The target was an archaeal HTH dtxR-type domain-containing protein, or possibly one domain of it: MRKAKDYLLTIYTLQRKYKVARVRDVANYLGLTKAAVTITVKGLVRRGLVKHERYSYIELTPQGESLAVPLYTSAQRLAAIFRELGMSSAIARSTAEYIVVSAPGNVLSQFLTALEAFKKGG

The starting binder was a 115-residue nanobody: QVQLVESGGGLVQAGGSLRLSCAASGFTFSSYTMAWYRQAPGKEREWVAAITPGDSTPKYADSVKGRFTISRDNAKNTVYLQMNSLKPEDTAVYYCYVLIDDDYWGQGTQVTVSA

Predicted starting complex, target first:
């Protein structure tokens, strides 16, 4: 479950930065082996969330992209707040991503709304 | 508890239309992508359409583009699938879907398109 969100967010992030997401790049980004990434990606292909071609790159399907975009947007919003609070860009990004993929249910949206309101008001 | 309840399925002649609804509860509906899947007899479940939160951007499988329209009403916690120009190959059980902390599926609603 959390694993799927991690992968969707990472694949989308890499596609935006480099136009493609390769198994090697996902593995490096997540701190995993290529073998572990390959196993998880097969599961995502079976669920219709990604395509993985013989050319060793991973592509989000339209359904995968529709799930990944809200995760990416939330991570960017949260990382921006953390940078304004004085966190380095690398730590702000990794912390924001961890929160976004780990947060249960409705917690993330309420958290972001509250943080943005507090920052503007306070 | 997360609940998704589909309705609006039925029997319709080819070329006809149906509108499916999915009433959602137990989560902040407006914060999540909602989707429709379908499963025809003897086939694997396949994605049909999705609609993002916020800007409500729709996406569609190639097989339904131009014929189906997904929409959402955040005030009613409901996602819709308007199905026009129906074909016999659209015959399937249609499922509402959301990814929150886990995958959540509705019970499904049968759509049958006769020649």
């Amino acid at each position: 479950m959390r694993k799927a969100k991690d992968y969707l967010l990472t694949i989308y992030t890499l596609q935006r930065k480099y136009k493609v997401a390769r198994v090697r790049d996902v593995a490096n980004y997540l701190g995993l082996t290529k073998a572990a990434v390959t196993i998880t990606v097969k599961g995502l292909v079976r669920r219709g969330l990604v395509k993985h071609e013989r050319y060793s790159y991973i592509e989000l399907t339209p359904q995968g992209e529709s799930l990944a975009v809200p995760l990416y947007t939330s991570a960017q919003r949260l990382a921006a707040i953390f940078r304004e609070l004085g966190m380095s860009s690398a730590i702000a990004r990794s912390t924001a991503e961890y929160i976004v993929v780990s947060a249960p249910g409705n917690v993330l949206s309420q958290f972001l709304t509250a943080l943005e309101a507090f920052k503007k008001g306070g | 508890q997360v609940q998704l309840v589909e309705s609006g399925g039925g029997l319709v002649q080819a070329g006809g239309s149906l509108r499916l609804s999915c009433a959602a509860s137990g989560f902040t509906f407006s914060s999540y992508t909602m989707a429709w899947y379908r499963q025809a007899p003897g086939k694997e479940r396949e994605w049909v359409a999705a609609i993002t939160p916020g800007d409500s951007t729709p996406k569609y499988a190639d097989s339904v583009k131009g014929r189906f329209t997904i929409s959402r009403d955040n005030a009613k916690n409901t996602v819709y699938l308007q199905m026009n120009s129906l074909k016999p190959e659209d015959t399937a059980v249609y499922y509402c879907y959301v990814l929150i902390d886990d995958d959540y599926w509705g019970q499904g609603t049968q759509v049958t398109v006769s020649a």

The site was mostly helical. One stretch of the target supplied P62, Q63, E65, S66, L67, V69 and P70, another supplied P104, G105, N106 and S109, and the N-terminus added M1 and K5. Numbering here runs sequentially along each chain and follows no antibody scheme.

At the start, the nanobody met the first stretch with T33 of CDR1, its CDR2 loop and the framework residues Y37 and W47. CDR1 also reached the second stretch, while CDR3 touched target M1, K5, R47 and L67. All structures and binding changes described here were predicted by a model, and none was measured. Each candidate added mutations to the working design, meaning the best binder so far.

The first candidate was D102G in CDR3, and it was predicted to bind the target better. The aspartate had rested against target M1. The glycine made no lasting contact, and binder L99 lost its own contact with M1. Lost contacts hardly explain a gain, though glycine's flexible backbone may have let the loop settle more comfortably. D102G entered the working design.

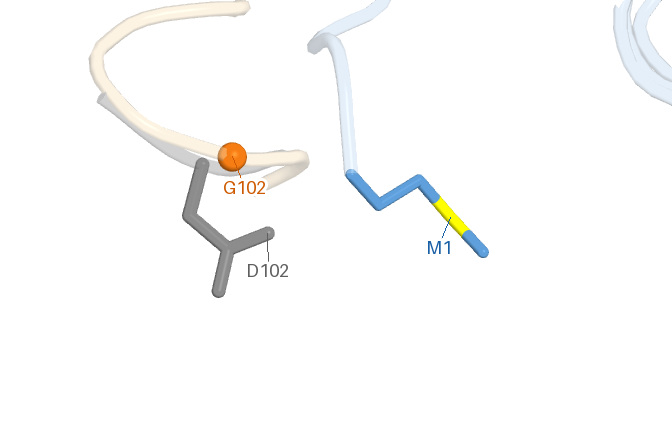
D102G beside target M1, with the old side chain in gray, the new residue in orange and the target in blue. Here and below, any dashes link polar atoms that lie close in one sampled model; the text goes by what most predictions agree on, which may be fewer bonds.

In simulations of the complex, Y97N bound far less favorably than the working design. The tyrosine, at the base of CDR3, had only grazed target R47 and L67, yet with asparagine there the model could not place the binder reliably. The large ring may have been supporting the nanobody's own binding surface, a job a small amide would struggle to do.

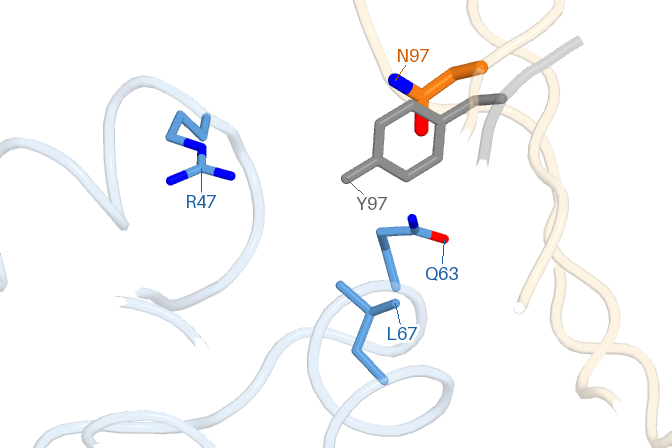
Y97N with target R47, Q63 and L67.

Relative to the working design, S31I/D103L made the nanobody a much poorer predicted binder. In CDR1, S31 had lightly brushed target S109, and in CDR3, D103 had formed a salt bridge with target R47. The candidate had no dependable binding geometry. Leucine cannot replace a charge pair, which is one plausible cause, but the two mutations were not tested separately.

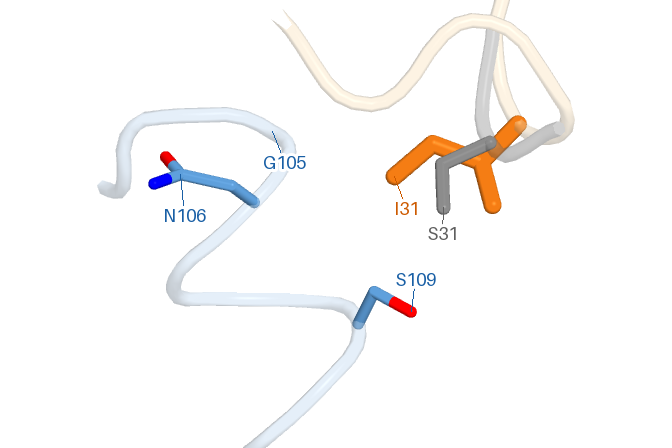
S31I with target G105, N106 and S109.

Candidate L99G, scored against the target, showed a large loss in predicted affinity. This CDR3 leucine had lain against target L67, and without it no convincing complex emerged. Two leucines in contact shelter each other from water, so removing one probably left a gap, and glycine may also have loosened the loop.

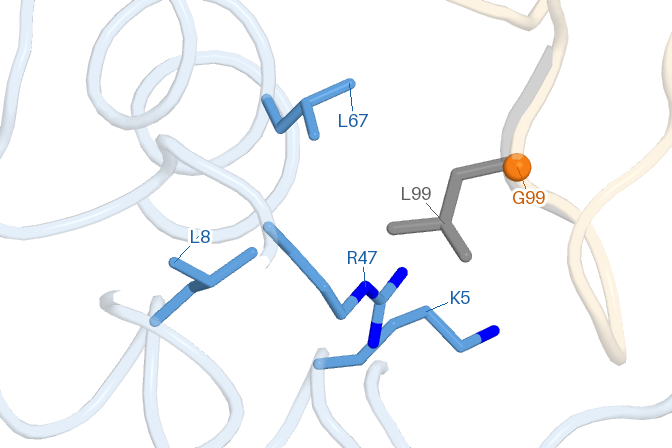
L99G laid onto the earlier design's pose, with target K5, L8, R47 and L67.

The verdict on S56G/I100L was much weaker predicted binding. S56 in CDR2 had no regular partner, while I100 in CDR3 had touched target G105 and made a backbone hydrogen bond to target K5. The model could not settle on a placement for the candidate. Leucine branches at a different carbon from isoleucine and glycine adds flexibility, but the contacts did not reveal what caused the drop.

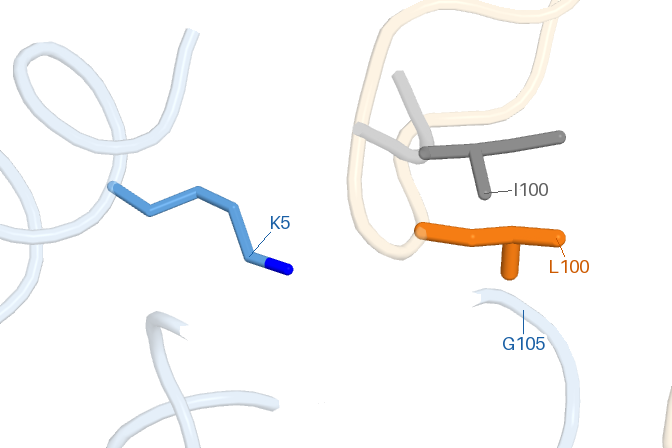
I100L with target K5 and G105.

When the complex was simulated, T28D/G54D bound far less favorably than the working design. T28 in CDR1 had skimmed target N106 and S109, and G54 in CDR2 had made no consistent contact. With both aspartates in place, the binding mode became uncertain. The added charges may have been costly to pull out of water, or CDR2 may have needed a backbone shape that favors glycine.

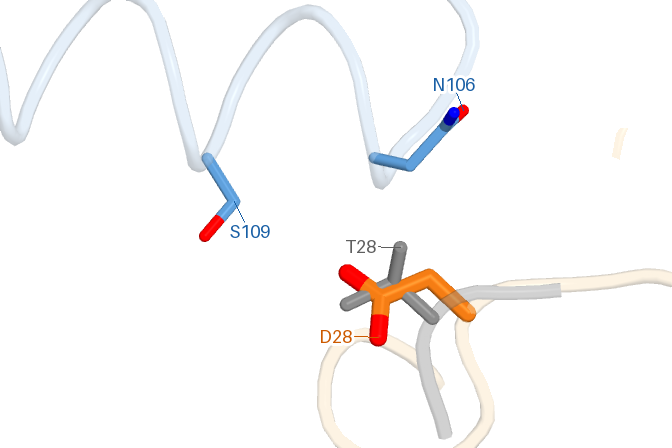
T28D with target N106 and S109.

Compared with the working design, T33K/A50H was a far poorer binder in the model. T33 in CDR1 had sat against target S66 and hydrogen-bonded to its backbone, while A50 in CDR2 just reached the same serine. No trustworthy complex was found for the candidate. Two small side chains had become bulky ones at the same spot on the helix, so crowding was a likely cause.

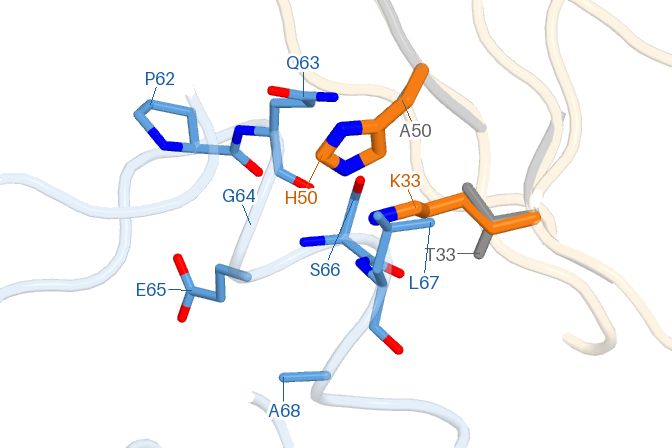
T33K/A50H laid onto the earlier design's pose, with target residues P62 through A68.

Scored against the target, S56G/K59Y brought a gain in predicted affinity. Both mutations lay in CDR2, where position 56 still had no stable target contact. K59 had leaned on target P62 and E65 and formed a salt bridge with the latter. Y59 gave up that charge pair but covered P62, E65 and S66, suggesting that a broad ring suited this face of the helix.

The whole binder shifted too. Its Y32 gained packing against target G105 and hydrogen bonds to both the backbone and side chain of target N106. Meanwhile, binder L99 left target L67, binder I100 lost its hydrogen bond to target K5, and binder D103 lost its salt bridge to target R47. In effect, the grip moved from CDR3 toward CDR1. Both mutations joined D102G in the working design.

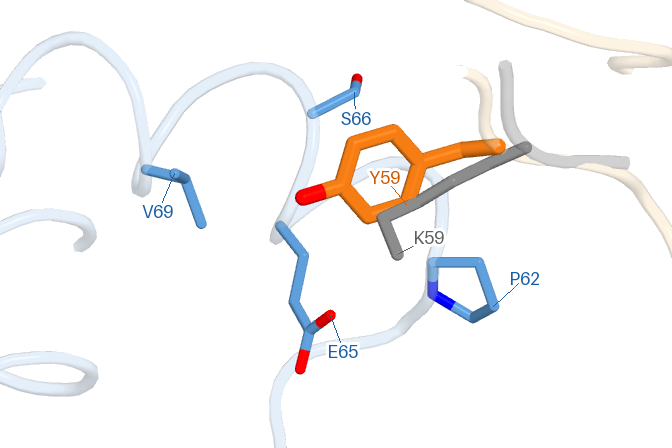
K59Y with target P62, E65, S66 and V69.

With S31V/T52I, the prediction was better binding. In CDR1, S31 had only brushed target G105, N106 and S109, whereas valine nestled against all three. In CDR2, isoleucine kept the threonine's contacts with target S66 and P70. Each mutation replaced a hydroxyl with hydrocarbon, which probably buried more nonpolar surface. The visible change was at position 31, but the gain belonged to the pair, and both were carried forward.

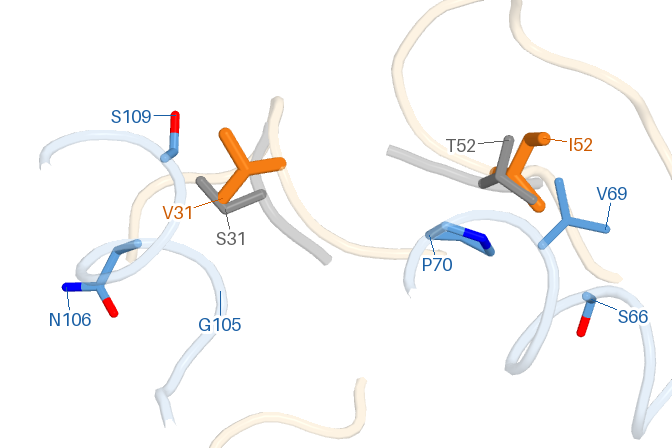
S31V/T52I with target S66, V69, P70, G105, N106 and S109.

In simulations, G102R bound about as favorably as the working design. Neither glycine nor arginine held a contact with the target from this CDR3 position, so the long, charged side chain presumably pointed into solvent. The working design kept its glycine.

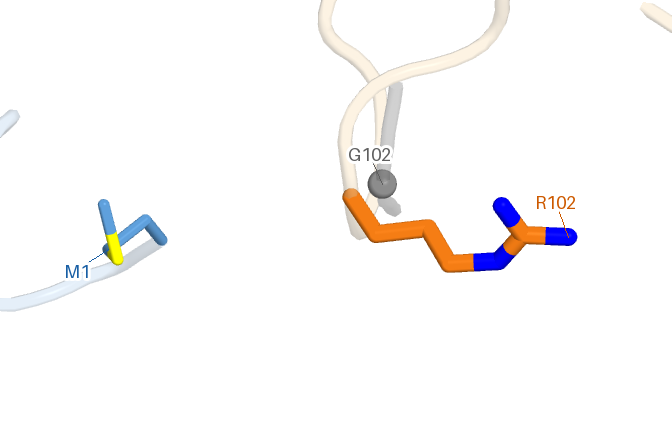
G102R with target M1.

Relative to the working design, Y59L made the nanobody a much poorer predicted binder. The leucine touched target P62, E65 and S66, just as the tyrosine had. Binder V31 lost target N106, while binder I52, L99 and I100 picked up contacts with target V69, L67 and K5, respectively. Those changes alone did not explain so large a drop. A flat aromatic ring may simply have fitted the helix better than a shorter, branched side chain.

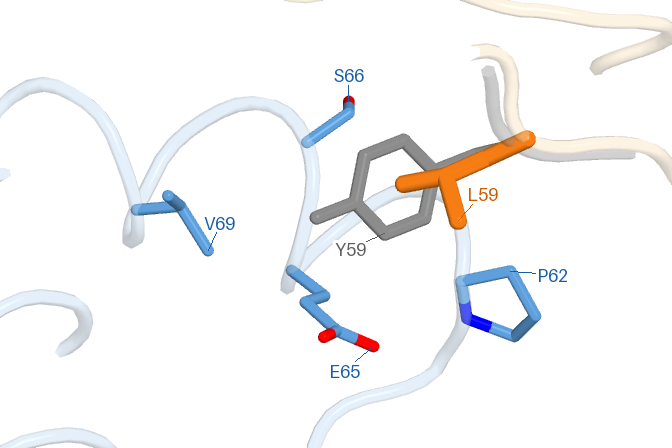
Y59L with target P62, E65, S66 and V69.

Candidate Y59T/I100M came out with a large loss in computed affinity. Threonine scarcely reached target P62 and S66 and no longer met E65, while methionine only grazed target K5, as isoleucine had. Binder L99 regained target L67, but binder V31 lost its packing against target N106 and S109. The small side chain at 59 looked the likelier cause, since it left the tyrosine's patch largely uncovered.

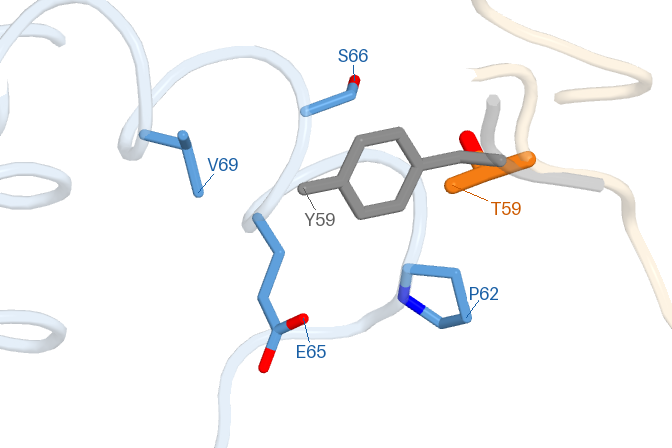
Y59T with target P62, E65, S66 and V69.

As for Y59K/I100L, it was predicted to bind worse. Lysine touched target P62 and restored the salt bridge with E65, but lost the ring's packing against E65 and S66. Binder L100 met target G105 and hydrogen-bonded through its backbone to target K5, and binder I52 and L99 gained target V69 and L67. In exchange, binder V31 came away from target G105 and N106, and binder I52 from target P70. Recovering the earlier polar contacts apparently did not pay for the lost packing.

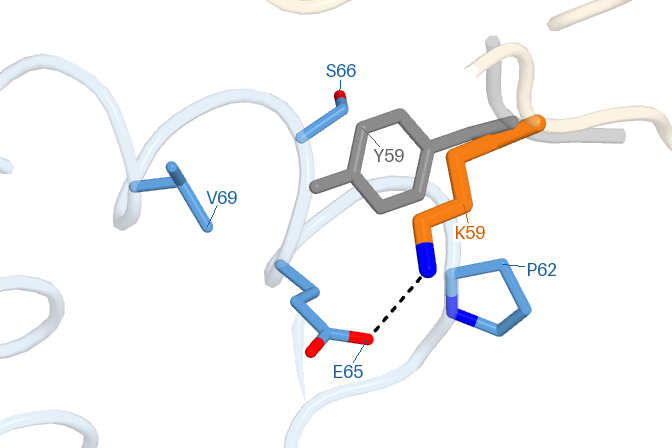
Y59K with target P62, E65, S66 and V69.

In the simulated complex, I52E bound about as favorably as the working design. Isoleucine had rested on target S66 and P70, and glutamate rested on V69 and P70. Its methylene groups could plausibly supply that packing while the charged tip stayed in water, so this CDR2 position did not seem to require a fully nonpolar residue. I52 stayed.

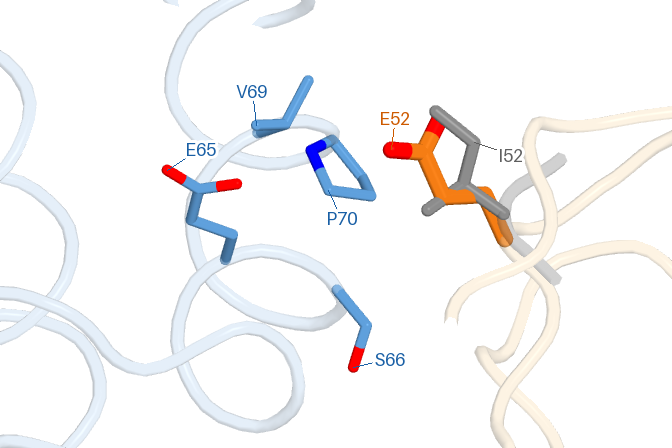
I52E with target E65, S66, V69 and P70.

Set beside the working design, L99I/I100L was an equivalent binder by prediction. At CDR3 position 99, isoleucine touched target M1 as leucine had. At position 100, a faint contact with target K5 faded out. The swap preserved size and hydrophobicity, which was apparently enough here, but it was not adopted.

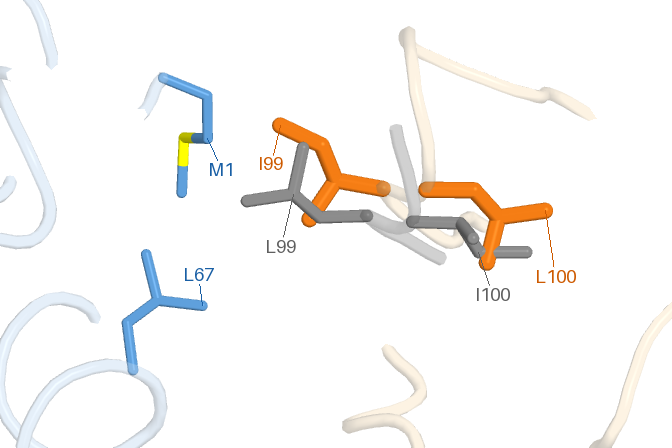
L99I/I100L with target M1 and L67.

Scoring Y32R/L99N against the target gave a large loss in predicted affinity. Binder Y32 had lain against target G105 and hydrogen-bonded to the backbones of G105 and N106 and to the N106 side chain. Binder L99 had covered target M1. The model could not dock the candidate with any certainty. Losing either the well-connected ring or the hydrophobic contact could have been responsible.

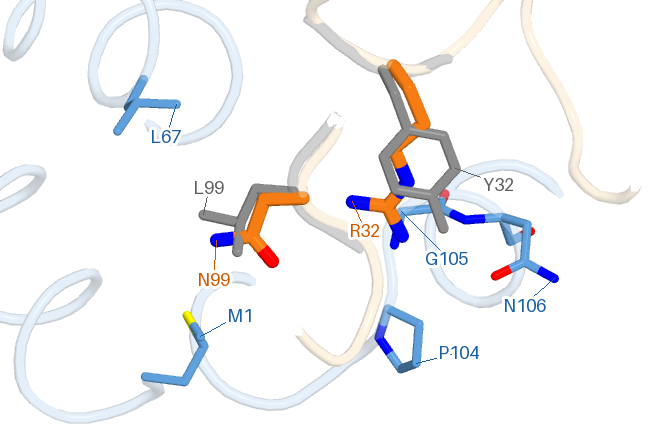
Y32R/L99N laid onto the earlier design's pose, with target M1, L67, P104, G105 and N106.

The story with V31N/I52Q was much worse predicted binding. Asparagine traded the valine's packing against target G105, N106 and S109 for a hydrogen bond to S109. Glutamine kept target S66 and P70, added V69 and hydrogen-bonded to the S66 backbone. Binder L99 and I100 also regained target L67 and K5. New hydrogen bonds often earn little, because they replace bonds to water. Since position 52 had accepted the similarly shaped glutamate, the loss of V31 was the more likely cause, though it was not isolated.

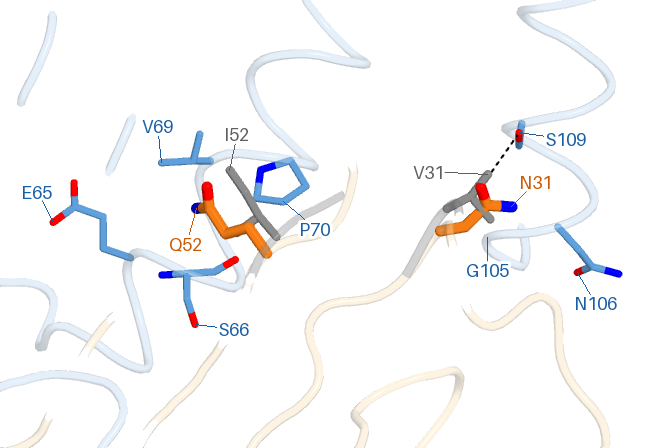
V31N/I52Q with target S66, V69, P70, G105, N106 and S109.

In simulations with the target, L99R bound far less favorably than the working design. Leucine had sat against target M1, and with arginine the binder found no reliable placement. Together with the results for glycine and isoleucine, this suggested that position 99 needed a medium-sized hydrophobic side chain.

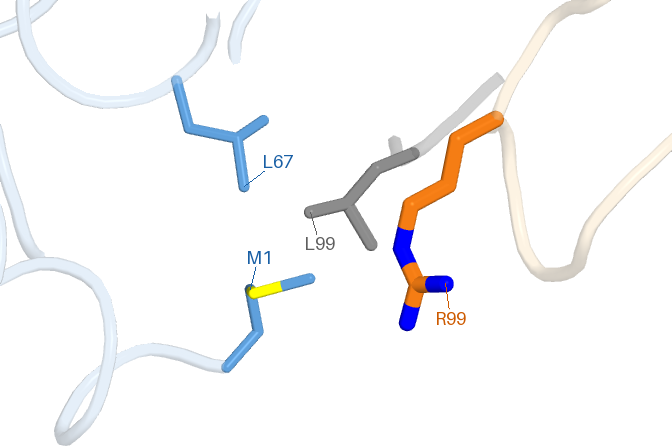
L99R with target M1 and L67.

The best design overall was S31V/T52I/S56G/K59Y/D102G. It was predicted to bind far better than the starting nanobody, with moderate confidence in the modelled interface.

Its sequence was: QVQLVESGGGLVQAGGSLRLSCAASGFTFSVYTMAWYRQAPGKEREWVAAIIPGDGTPYYADSVKGRFTISRDNAKNTVYLQMNSLKPEDTAVYYCYVLIDGDYWGQGTQVTVSA

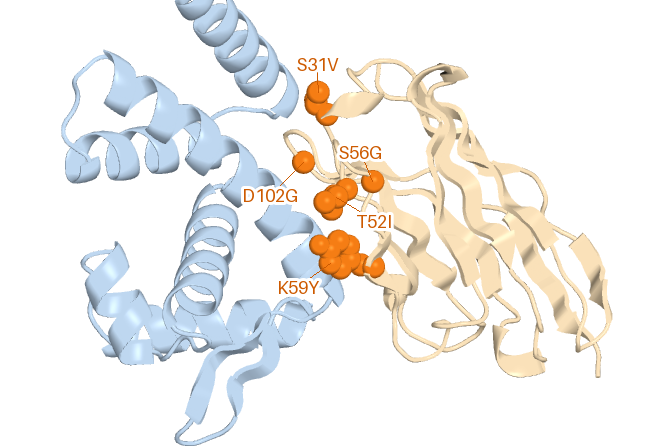
The whole final complex, with the target in pale blue, the binder in pale orange and the side chains that differ from the start as orange spheres.

The predictions favored a binder that fitted closely against two patches of this target. On the target helix from P62 to P70, they preferred tyrosine at binder position 59, where leucine fell well short and candidates carrying threonine or lysine also lost ground. Binder W47, I52 and P53 supplied further packing, with glutamate an acceptable alternative at 52. Binder T33 and Y37 added hydrogen bonds to the target's S66 backbone and to Q63. On the patch formed by target G105, N106 and S109, the favored arrangement was a compact nonpolar valine at binder position 31 beside a hydrogen-bonding tyrosine at 32.

In CDR3, the predictions favored leucine or isoleucine at position 99, next to target M1, while position 102 took glycine or arginine about equally well. They argued against glycine or arginine at 99 and against replacing binder Y97 with asparagine, however slight its contacts looked. Less certainly, because the mutations came in pairs, they also argued against bulky residues at binder positions 33 and 50, aspartates at 28 and 54, and amides at 31 and 52. Extra hydrogen bonds or a restored salt bridge did not improve predicted binding when the packing around positions 31 and 59 was given up.